A leucine on one of the target's helices, with binder side chains from both CDR1 and CDR2 resting against it, is the landmark of this site. The target is PTS sugar transporter subunit IIA from Anaerostipes, and the binder is a 125-residue nanobody.

Target sequence: MVGLIIATHGELGKAFKESVALLTGECKNVVTLALEKNDNSEEFREKMEEGIKQVDQGDGVILFTDVLGGTPSNMATLLARKNQLYCMTGVNLPMIIEFVMSVSDQLTLQELVDKCYEAAIIGVKITNKL

Starting nanobody: DVQLVESGGGLVQAGGSLRLSCAASGFTFSKALMYWGRQAPGKGREWVSGISGDGDVTAYASSVKGRFTISRDNAKNTLYLQMNNLKPEDTALYYCAKAFLTRDADGALLLEAYWGQGTQVTVSS

Structure prediction before any mutation:
Amino acid sequence: MVGLIIATHGELGKAFKESVALLTGECKNVVTLALEKNDNSEEFREKMEEGIKQVDQGDGVILFTDVLGGTPSNMATLLARKNQLYCMTGVNLPMIIEFVMSVSDQLTLQELVDKCYEAAIIGVKITNKL
Amino acid sequence: DVQLVESGGGLVQAGGSLRLSCAASGFTFSKALMYWGRQAPGKGREWVSGISGDGDVTAYASSVKGRFTISRDNAKNTLYLQMNNLKPEDTALYYCAKAFLTRDADGALLLEAYWGQGTQVTVSS
Repeated sequence: MVGLIIATHGELGKAFKESVALLTGECKNVVTLALEKNDNSEEFREKMEEGIKQVDQGDGVILFTDVLGGTPSNMATLLARKNQLYCMTGVNLPMIIEFVMSVSDQLTLQELVDKCYEAAIIGVKITNKL
Repeated sequence: DVQLVESGGGLVQAGGSLRLSCAASGFTFSKALMYWGRQAPGKGREWVSGISGDGDVTAYASSVKGRFTISRDNAKNTLYLQMNNLKPEDTALYYCAKAFLTRDADGALLLEAYWGQGTQVTVSS
């Protein structure tokens, strides 16, 4: 089973997990990491490494982050050199819900990443342009 | 076939309480996101409350928060709405709904609902 980490500035990931549970009924193998006001880069890197160990079951890890170029996304990029890991920025609910709905479908890490990426893009609609 | 049968409506004085029930069949109740909604005379249907499949996450419209409580009994396939401190503006046909995720023609996730027939709640002043 592929693992998911949601790593953000502040507690955004916790709120995402609550919303996902309301919409899908469950939220398995997902860990959230918050970069807090007083965290330094080393402390956050340690949190991320521990999160990877917690969710990695041998099938790889996907990491969703908020903004490109922030500490979470930069750390994820560095850690991907040594881990079966993909990082995707701009986390939204369609991205996470797609992970939760698809993680048990025997997809490869790359296939699941691509599916979550597409869901994130097509899930954003301007509803008055039907 | 999804079936949702609401009950427990009736006439009640302002300030009173009612408990609505919704008997569910035709799907795995414990995995379903469930809603209560209502429709007052001459108005559109309004979402009232929602609850996750395991019951751990609930949400309420601001107009009922603190007065209404949604709950579920997954062993009995039954959804409940406890309504306290009822007001005349709560008068409506109350529906339960099974919410479900589907996809539009582009493959984008879309939230839809199957609604029951409803039970009438009338609050007199």

Every structure and binding outcome here comes from a computed prediction of the interface, with no experiment behind it. Numbering runs sequentially along each chain and follows no antibody scheme. Residues belong to the binder unless marked as the target's.

At the start, Leu33 in CDR1 rests on target Leu22 and Leu23, and Val57 in CDR2 on target Ala21 and Leu22. In CDR3, Ala108 meets target Ile122, Leu109 covers target Ile97 and Met101, and Leu111 lies against target Leu23. Arg103 forms a salt bridge with target Glu98 while sitting near the like charge of target Lys115, and Asp104 and Asp106 both pair with target Lys125. Each variant is made from, and compared with, the best design so far, called the parent.

Q: Does S52L+D106M confer improved predicted recognition of the target?

A: No, predicted recognition worsens. In the parent, Ser52 in CDR2 grazes target Ala21 and Leu22, and Asp106 pairs with target Lys125. Leucine may crowd the helix, and methionine cannot form a salt bridge. The variant has no reliable modelled placement, so either could be responsible.

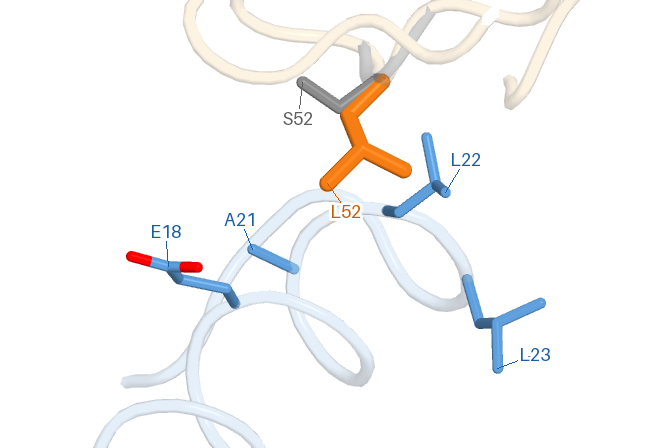
S52L laid onto the parent's pose near target Glu18, Ala21, Leu22 and Leu23, with the old side chain gray, the new one orange and target residues blue. Only one of the repeated predictions is pictured each time, with dashes for its possible hydrogen bonds; a bond that most other predictions lack is treated as absent in the text.

Q: Tighter or looser predicted binding after K31R+R103K?

A: Neither, really, and the parent stays. Lys103 keeps the salt bridge that arginine makes with target Glu98, suggesting that either positive side chain can serve. It also avoids target Lys115, while Arg31 in CDR1 loses the faint contact of Lys31 with target Thr24.

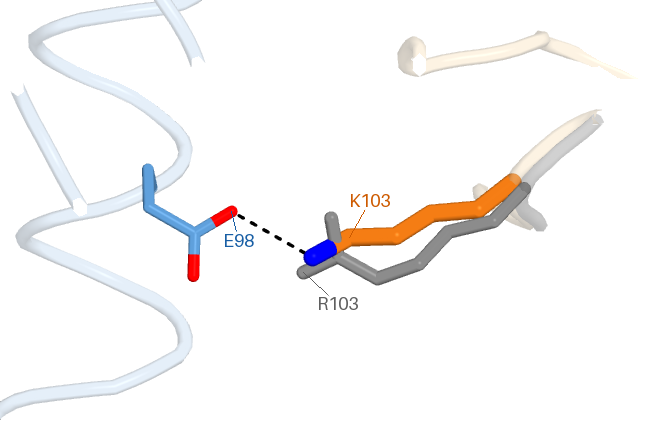
R103K beside target Glu98.

Q: In which direction does L33N+L101S+L111T push predicted binding?

A: Downward. Leu33 and Leu111 pack against the target's Leu22–Leu23 stretch, and Leu101 in CDR3 skims target Leu23, Thr24, Ile97 and Met101. With polar side chains in their place, no convincing complex emerges, probably because this largely hydrophobic surface loses its nonpolar cover.

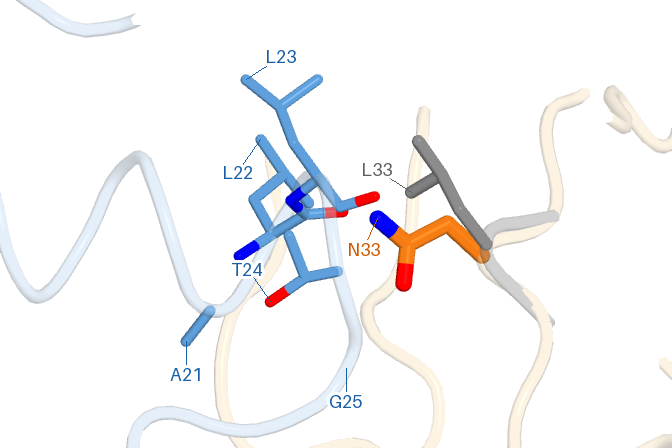
L33N laid onto the parent's pose, with target Ala21 through Gly25.

Q: Would I51M+D104Y+A108L be expected to make the binder better?

A: Probably not; it looks worse, and its position on the target is uncertain. Tyr104 lacks the charge that Asp104 offers target Lys125, and Leu108 may be too bulky where alanine meets target Ile122. Ile51 in CDR2 only brushes target Leu22, so the effect of methionine there is unclear.

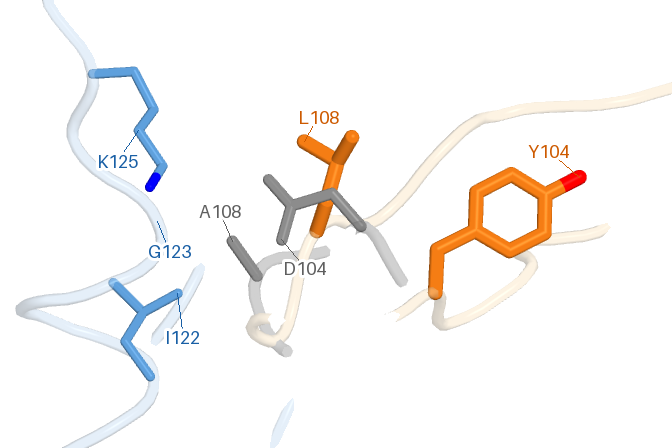
A108L and D104Y near target Ile122, Gly123 and Lys125.

Q: Could you check whether K31Y+R103S+D104Q gives the target a stronger predicted partner than the parent?

A: No, a weaker one. Serine and glutamine remove the charges that pair with target Glu98 and Lys125, a plausible reason why the model finds no settled arrangement. Tyr31 also puts a ring where lysine just reaches target Thr24, so the salt bridges cannot take all the blame.

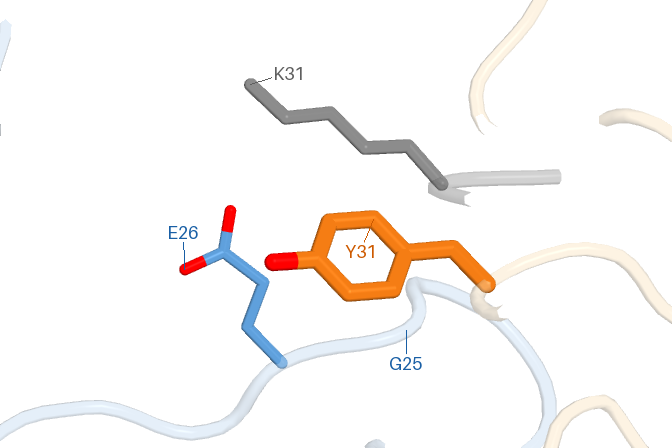
K31Y near target Gly25 and Glu26.

Q: Does F100Y+L101F improve recognition of the target in the model?

A: Yes, modelled recognition improves, and this variant becomes the parent. Where Leu101 only skims the surface, Phe101 packs against target Leu23, Ile97 and Met101, although Leu111 loosens its hold on target Leu23. The larger ring probably fills this hydrophobic patch better. Position 100 makes no lasting target contact as either phenylalanine or tyrosine, but the mutations arrive together and their effects cannot be separated.

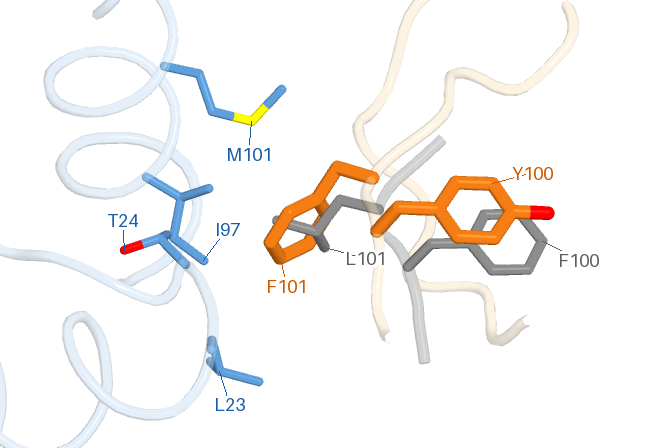
L101F and F100Y with target Leu23, Thr24, Ile97 and Met101.

Q: Is binding predicted to be tighter or looser after L33F+D104E+G107I?

A: Much looser, with no dependable pose. Every mutation adds size: at Leu33 against target Leu22 and Leu23, at Asp104 opposite target Lys125, and at Gly107, which grazes target Ile122. Glu104 keeps its charge, so crowding or a distorted CDR3 loop is a reasonable guess.

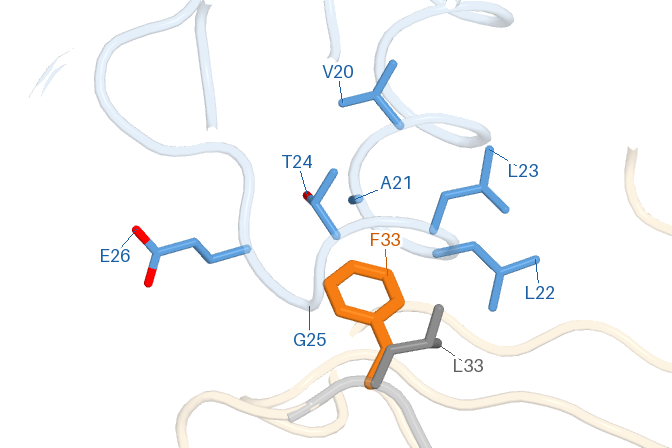
L33F laid onto the parent's pose, with target Val20 through Glu26.

Q: Which way does R103H+L109D move computed binding?

A: Sharply downward. In this parent, Leu109 lies against target Ile97, Glu98 and Met101. Aspartate would bring a negative charge to that greasy, acidic spot, just as the mostly neutral His103 gives up the salt bridge to target Glu98. This is inference, since the variant cannot be placed reliably.

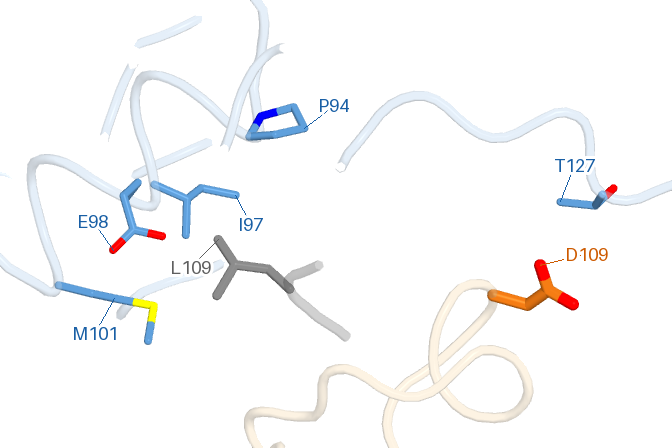
L109D laid onto the parent's pose near target Pro94, Ile97, Glu98 and Met101.

Q: Would F101Y+R103K+D106Y make a better binder, as modelled?

A: Probably not; it looks far worse and finds no clear seat. Tyr101 adds a hydroxyl where phenylalanine meets target Leu23, Ile97 and Met101, and Tyr106 drops the charge facing target Lys125. Because R103K is tolerated alongside K31R, the tyrosines are the likelier causes.

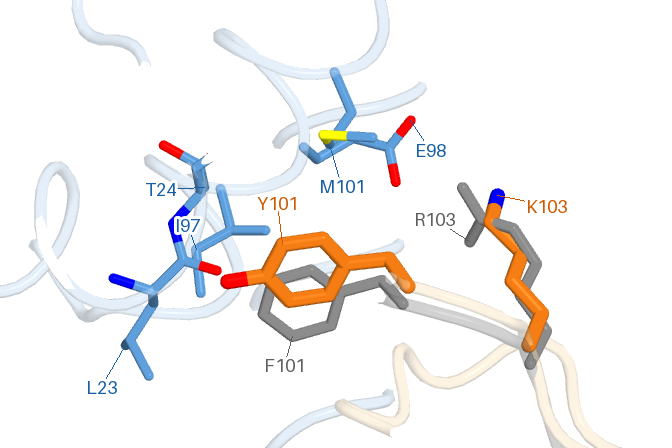
F101Y and R103K with target Leu23, Ile97, Glu98 and Met101.

Q: Could you check whether F101K+L109Y is predicted to give the target a stronger partner than the parent?

A: No, a much weaker one. Phe101 and Leu109 share the hydrophobic surface of target Ile97 and Met101. Burying a lysine there would be costly, and tyrosine may not fit the space that leucine occupies. No trustworthy structure is available to distinguish these explanations.

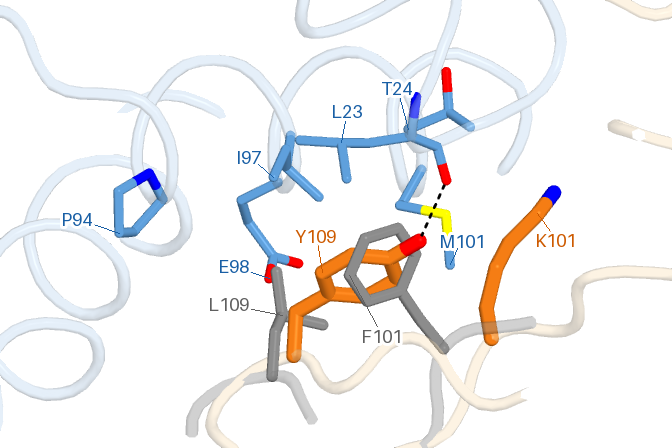
L109Y and F101K with target Leu23, Pro94, Ile97 and Met101.

Q: Does K31L+L111I confer better computed recognition of the target?

A: No, it worsens, and the binding mode becomes uncertain. In the parent, Lys31 only brushes target Thr24 and Glu26, and Leu111 just reaches target Leu23. Losing a positive charge near the glutamate may matter, but such light contacts do not really explain the result.

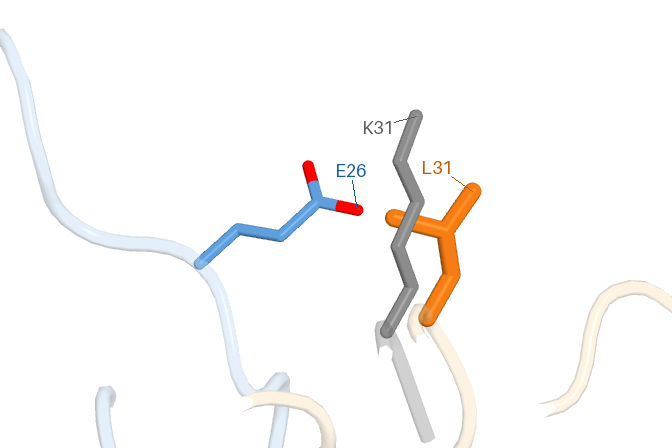
K31L beside target Glu26.

Q: Tighter or looser modelled binding after V57T+D106E?

A: Neither, really, so these mutations are not kept. Thr57, similar in shape to valine, stays against target Leu22 but no longer packs against target Ala21. Glu106 preserves the salt bridge to target Lys125, suggesting that charge matters more there than length.

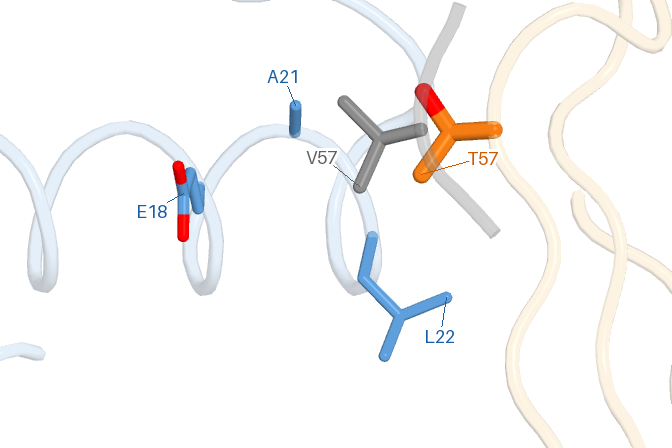
V57T with target Glu18, Ala21 and Leu22.

Q: In which direction is L33I+S52I+V57A expected to push binding?

A: Steeply downward, leaving no credible pose. Leu33 and Val57 cover the target's Ala21–Leu23 stretch, while Ser52 lightly touches target Ala21 and Gly25. Isoleucine branches close to the backbone and may fit poorly at either position, and Ala57 offers the helix less surface than valine.

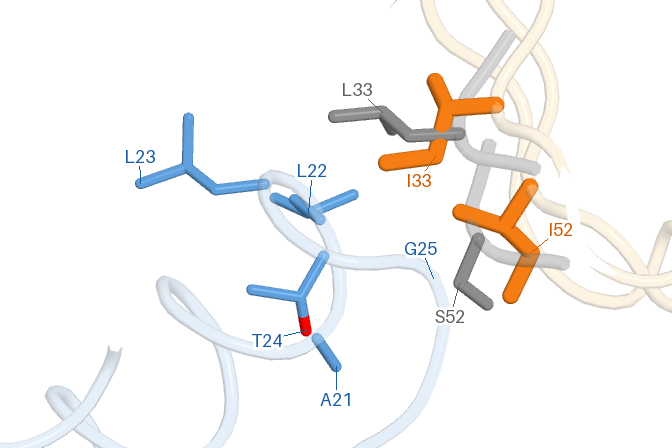
L33I and S52I with target Ala21 through Gly25.

Q: Would S52R+G53R+R103Y be predicted to improve the binder?

A: Probably not; it looks far worse, and the model cannot place it with confidence. Ser52 and Gly53 are small residues just within reach of target Gly25, where long, charged arginines may find no room. Tyr103 also forfeits the salt bridge with target Glu98.

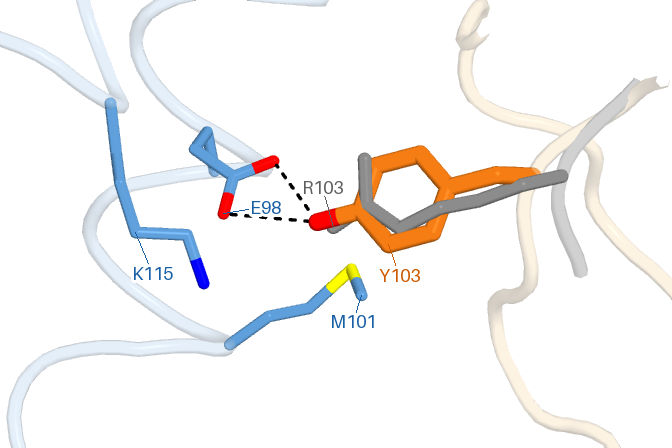
R103Y near target Glu98, Met101 and Lys115.

Q: Can you tell whether L33M+S52L offers the target a stronger predicted partner than the parent?

A: It offers a far weaker one, with no settled geometry. Methionine keeps position 33 hydrophobic but changes the shape presented to target Leu22 and Leu23. Leucine enlarges position 52 beside target Ala21 and Gly25. Each variant that enlarges Ser52 has lost ground, which suggests tight space, though none changes it alone.

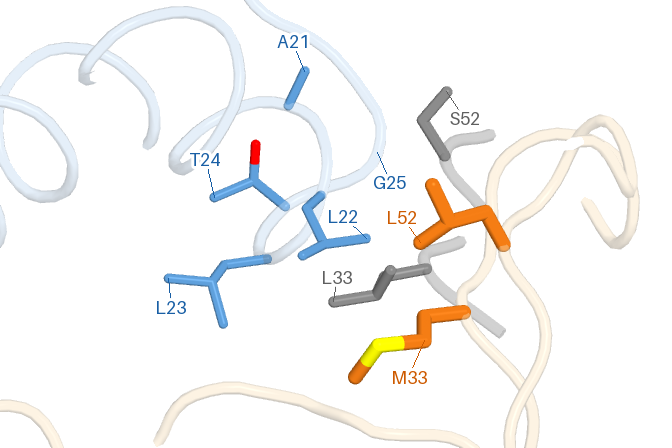
L33M and S52L with target Ala21 through Gly25.

Q: Is L33H+A59M predicted to improve recognition of the target?

A: No, predicted recognition worsens greatly. Leu33 lies against target Leu22 and Leu23, and Ala59 in CDR2 also rests on target Leu22. A polar ring and a long methionine could both crowd that residue, though the new contacts cannot be modelled reliably.

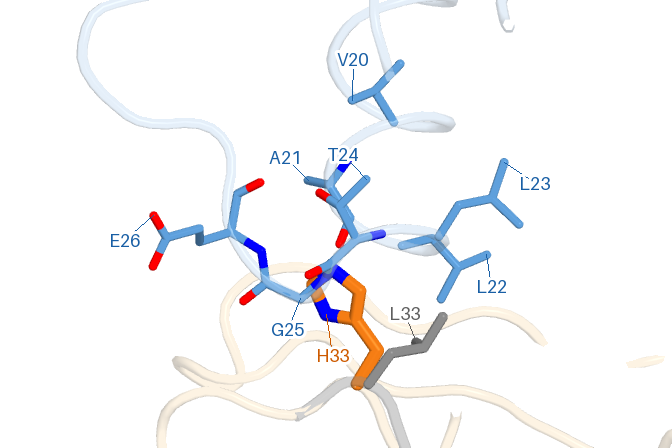
L33H laid onto the parent's pose, with target Val20 through Glu26.

Q: Tighter or looser computed binding after L33E+L109I?

A: Looser, and without a well-defined complex. Glu33 would set a charge against target Leu22 and Leu23, which is probably unfavorable. Ile109 stays hydrophobic, but its different branching may disturb the fit of leucine against target Ile97, Glu98 and Met101.

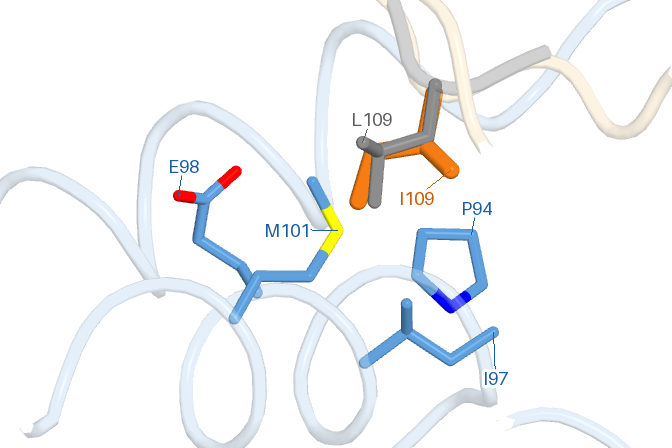
L109I with target Pro94, Ile97, Glu98 and Met101.

Q: In which direction does L33A+V57T+A108G push predicted binding?

A: Strongly upward, and this variant becomes the parent. Where Leu33 presses on target Leu22 and Leu23, Ala33 only skims target Ala21 through Gly25. Gly108 likewise eases off target Ile122, and Thr57 keeps target Leu22 while trading target Ala21 for Glu18.

New contacts appear nearby. Lys31 packs against target Glu26, Tyr35 hydrogen-bonds to the backbone of target Leu22, and Ser52 settles onto target Ala21. A smaller residue at 33 may let CDR1 and CDR2 sit closer, which fits the losses in variants carrying the larger Asn, Phe, Ile, Met, His or Glu there. Still, no variant isolates any of these mutations, so the gain belongs to the set.

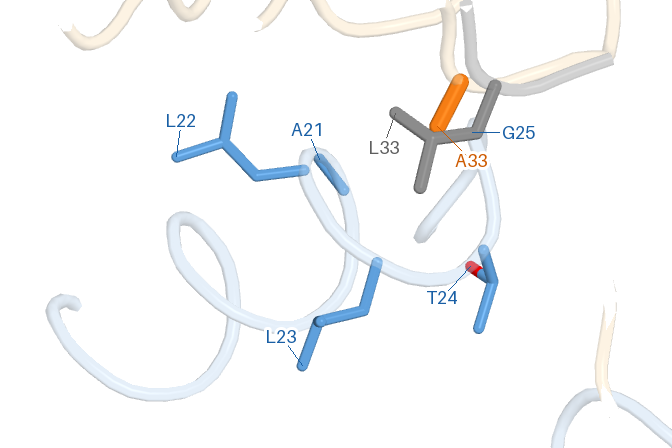
L33A with target Ala21 through Gly25.

The best design overall carries L33A+V57T+F100Y+L101F+A108G. It is predicted to bind far better than the start, with moderate confidence in its modelled interface.

Final nanobody: DVQLVESGGGLVQAGGSLRLSCAASGFTFSKAAMYWGRQAPGKGREWVSGISGDGDTTAYASSVKGRFTISRDNAKNTLYLQMNNLKPEDTALYYCAKAYFTRDADGGLLLEAYWGQGTQVTVSS

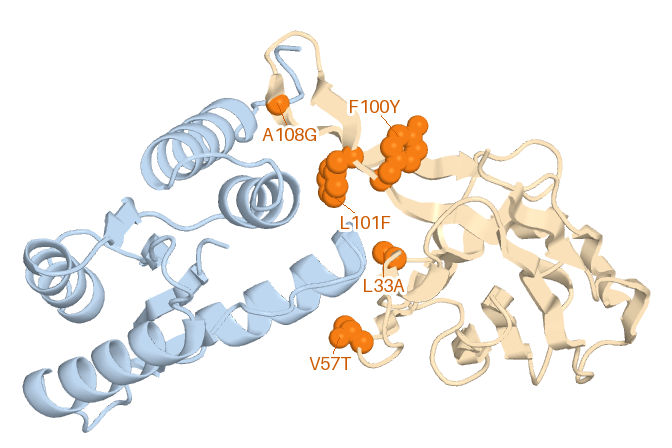
The whole final complex, with the target pale blue, the binder pale orange and the side chains that differ from the start as orange spheres.

The predictions favor a binder that covers the target's hydrophobic helical surface with nonpolar CDR3 side chains: Phe101 against target Leu23, Thr24, Ile97 and Met101, and Leu109 against target Ile97 and Met101. Around this patch they favor matched charges, with a positive residue at 103 for target Glu98 and acidic residues at 104 and 106 for target Lys125. Lysine at 103 and glutamate at 106 each appear in a variant that matches its parent.

Near target Leu22, they favor small side chains that seem to permit a close approach: Ala33, Ser52, Thr57 and Gly53, whose backbone hydrogen-bonds to that of target Gly25. Tyr35 adds its hydrogen bond to the target backbone, and Lys31 lies against target Glu26. With the caution that every variant combines mutations, the predictions argue against added bulk at 33, 52, 53, 59, 107 or 108, against polar or charged groups at 101 or 109, and against removing the charges at 103, 104 or 106.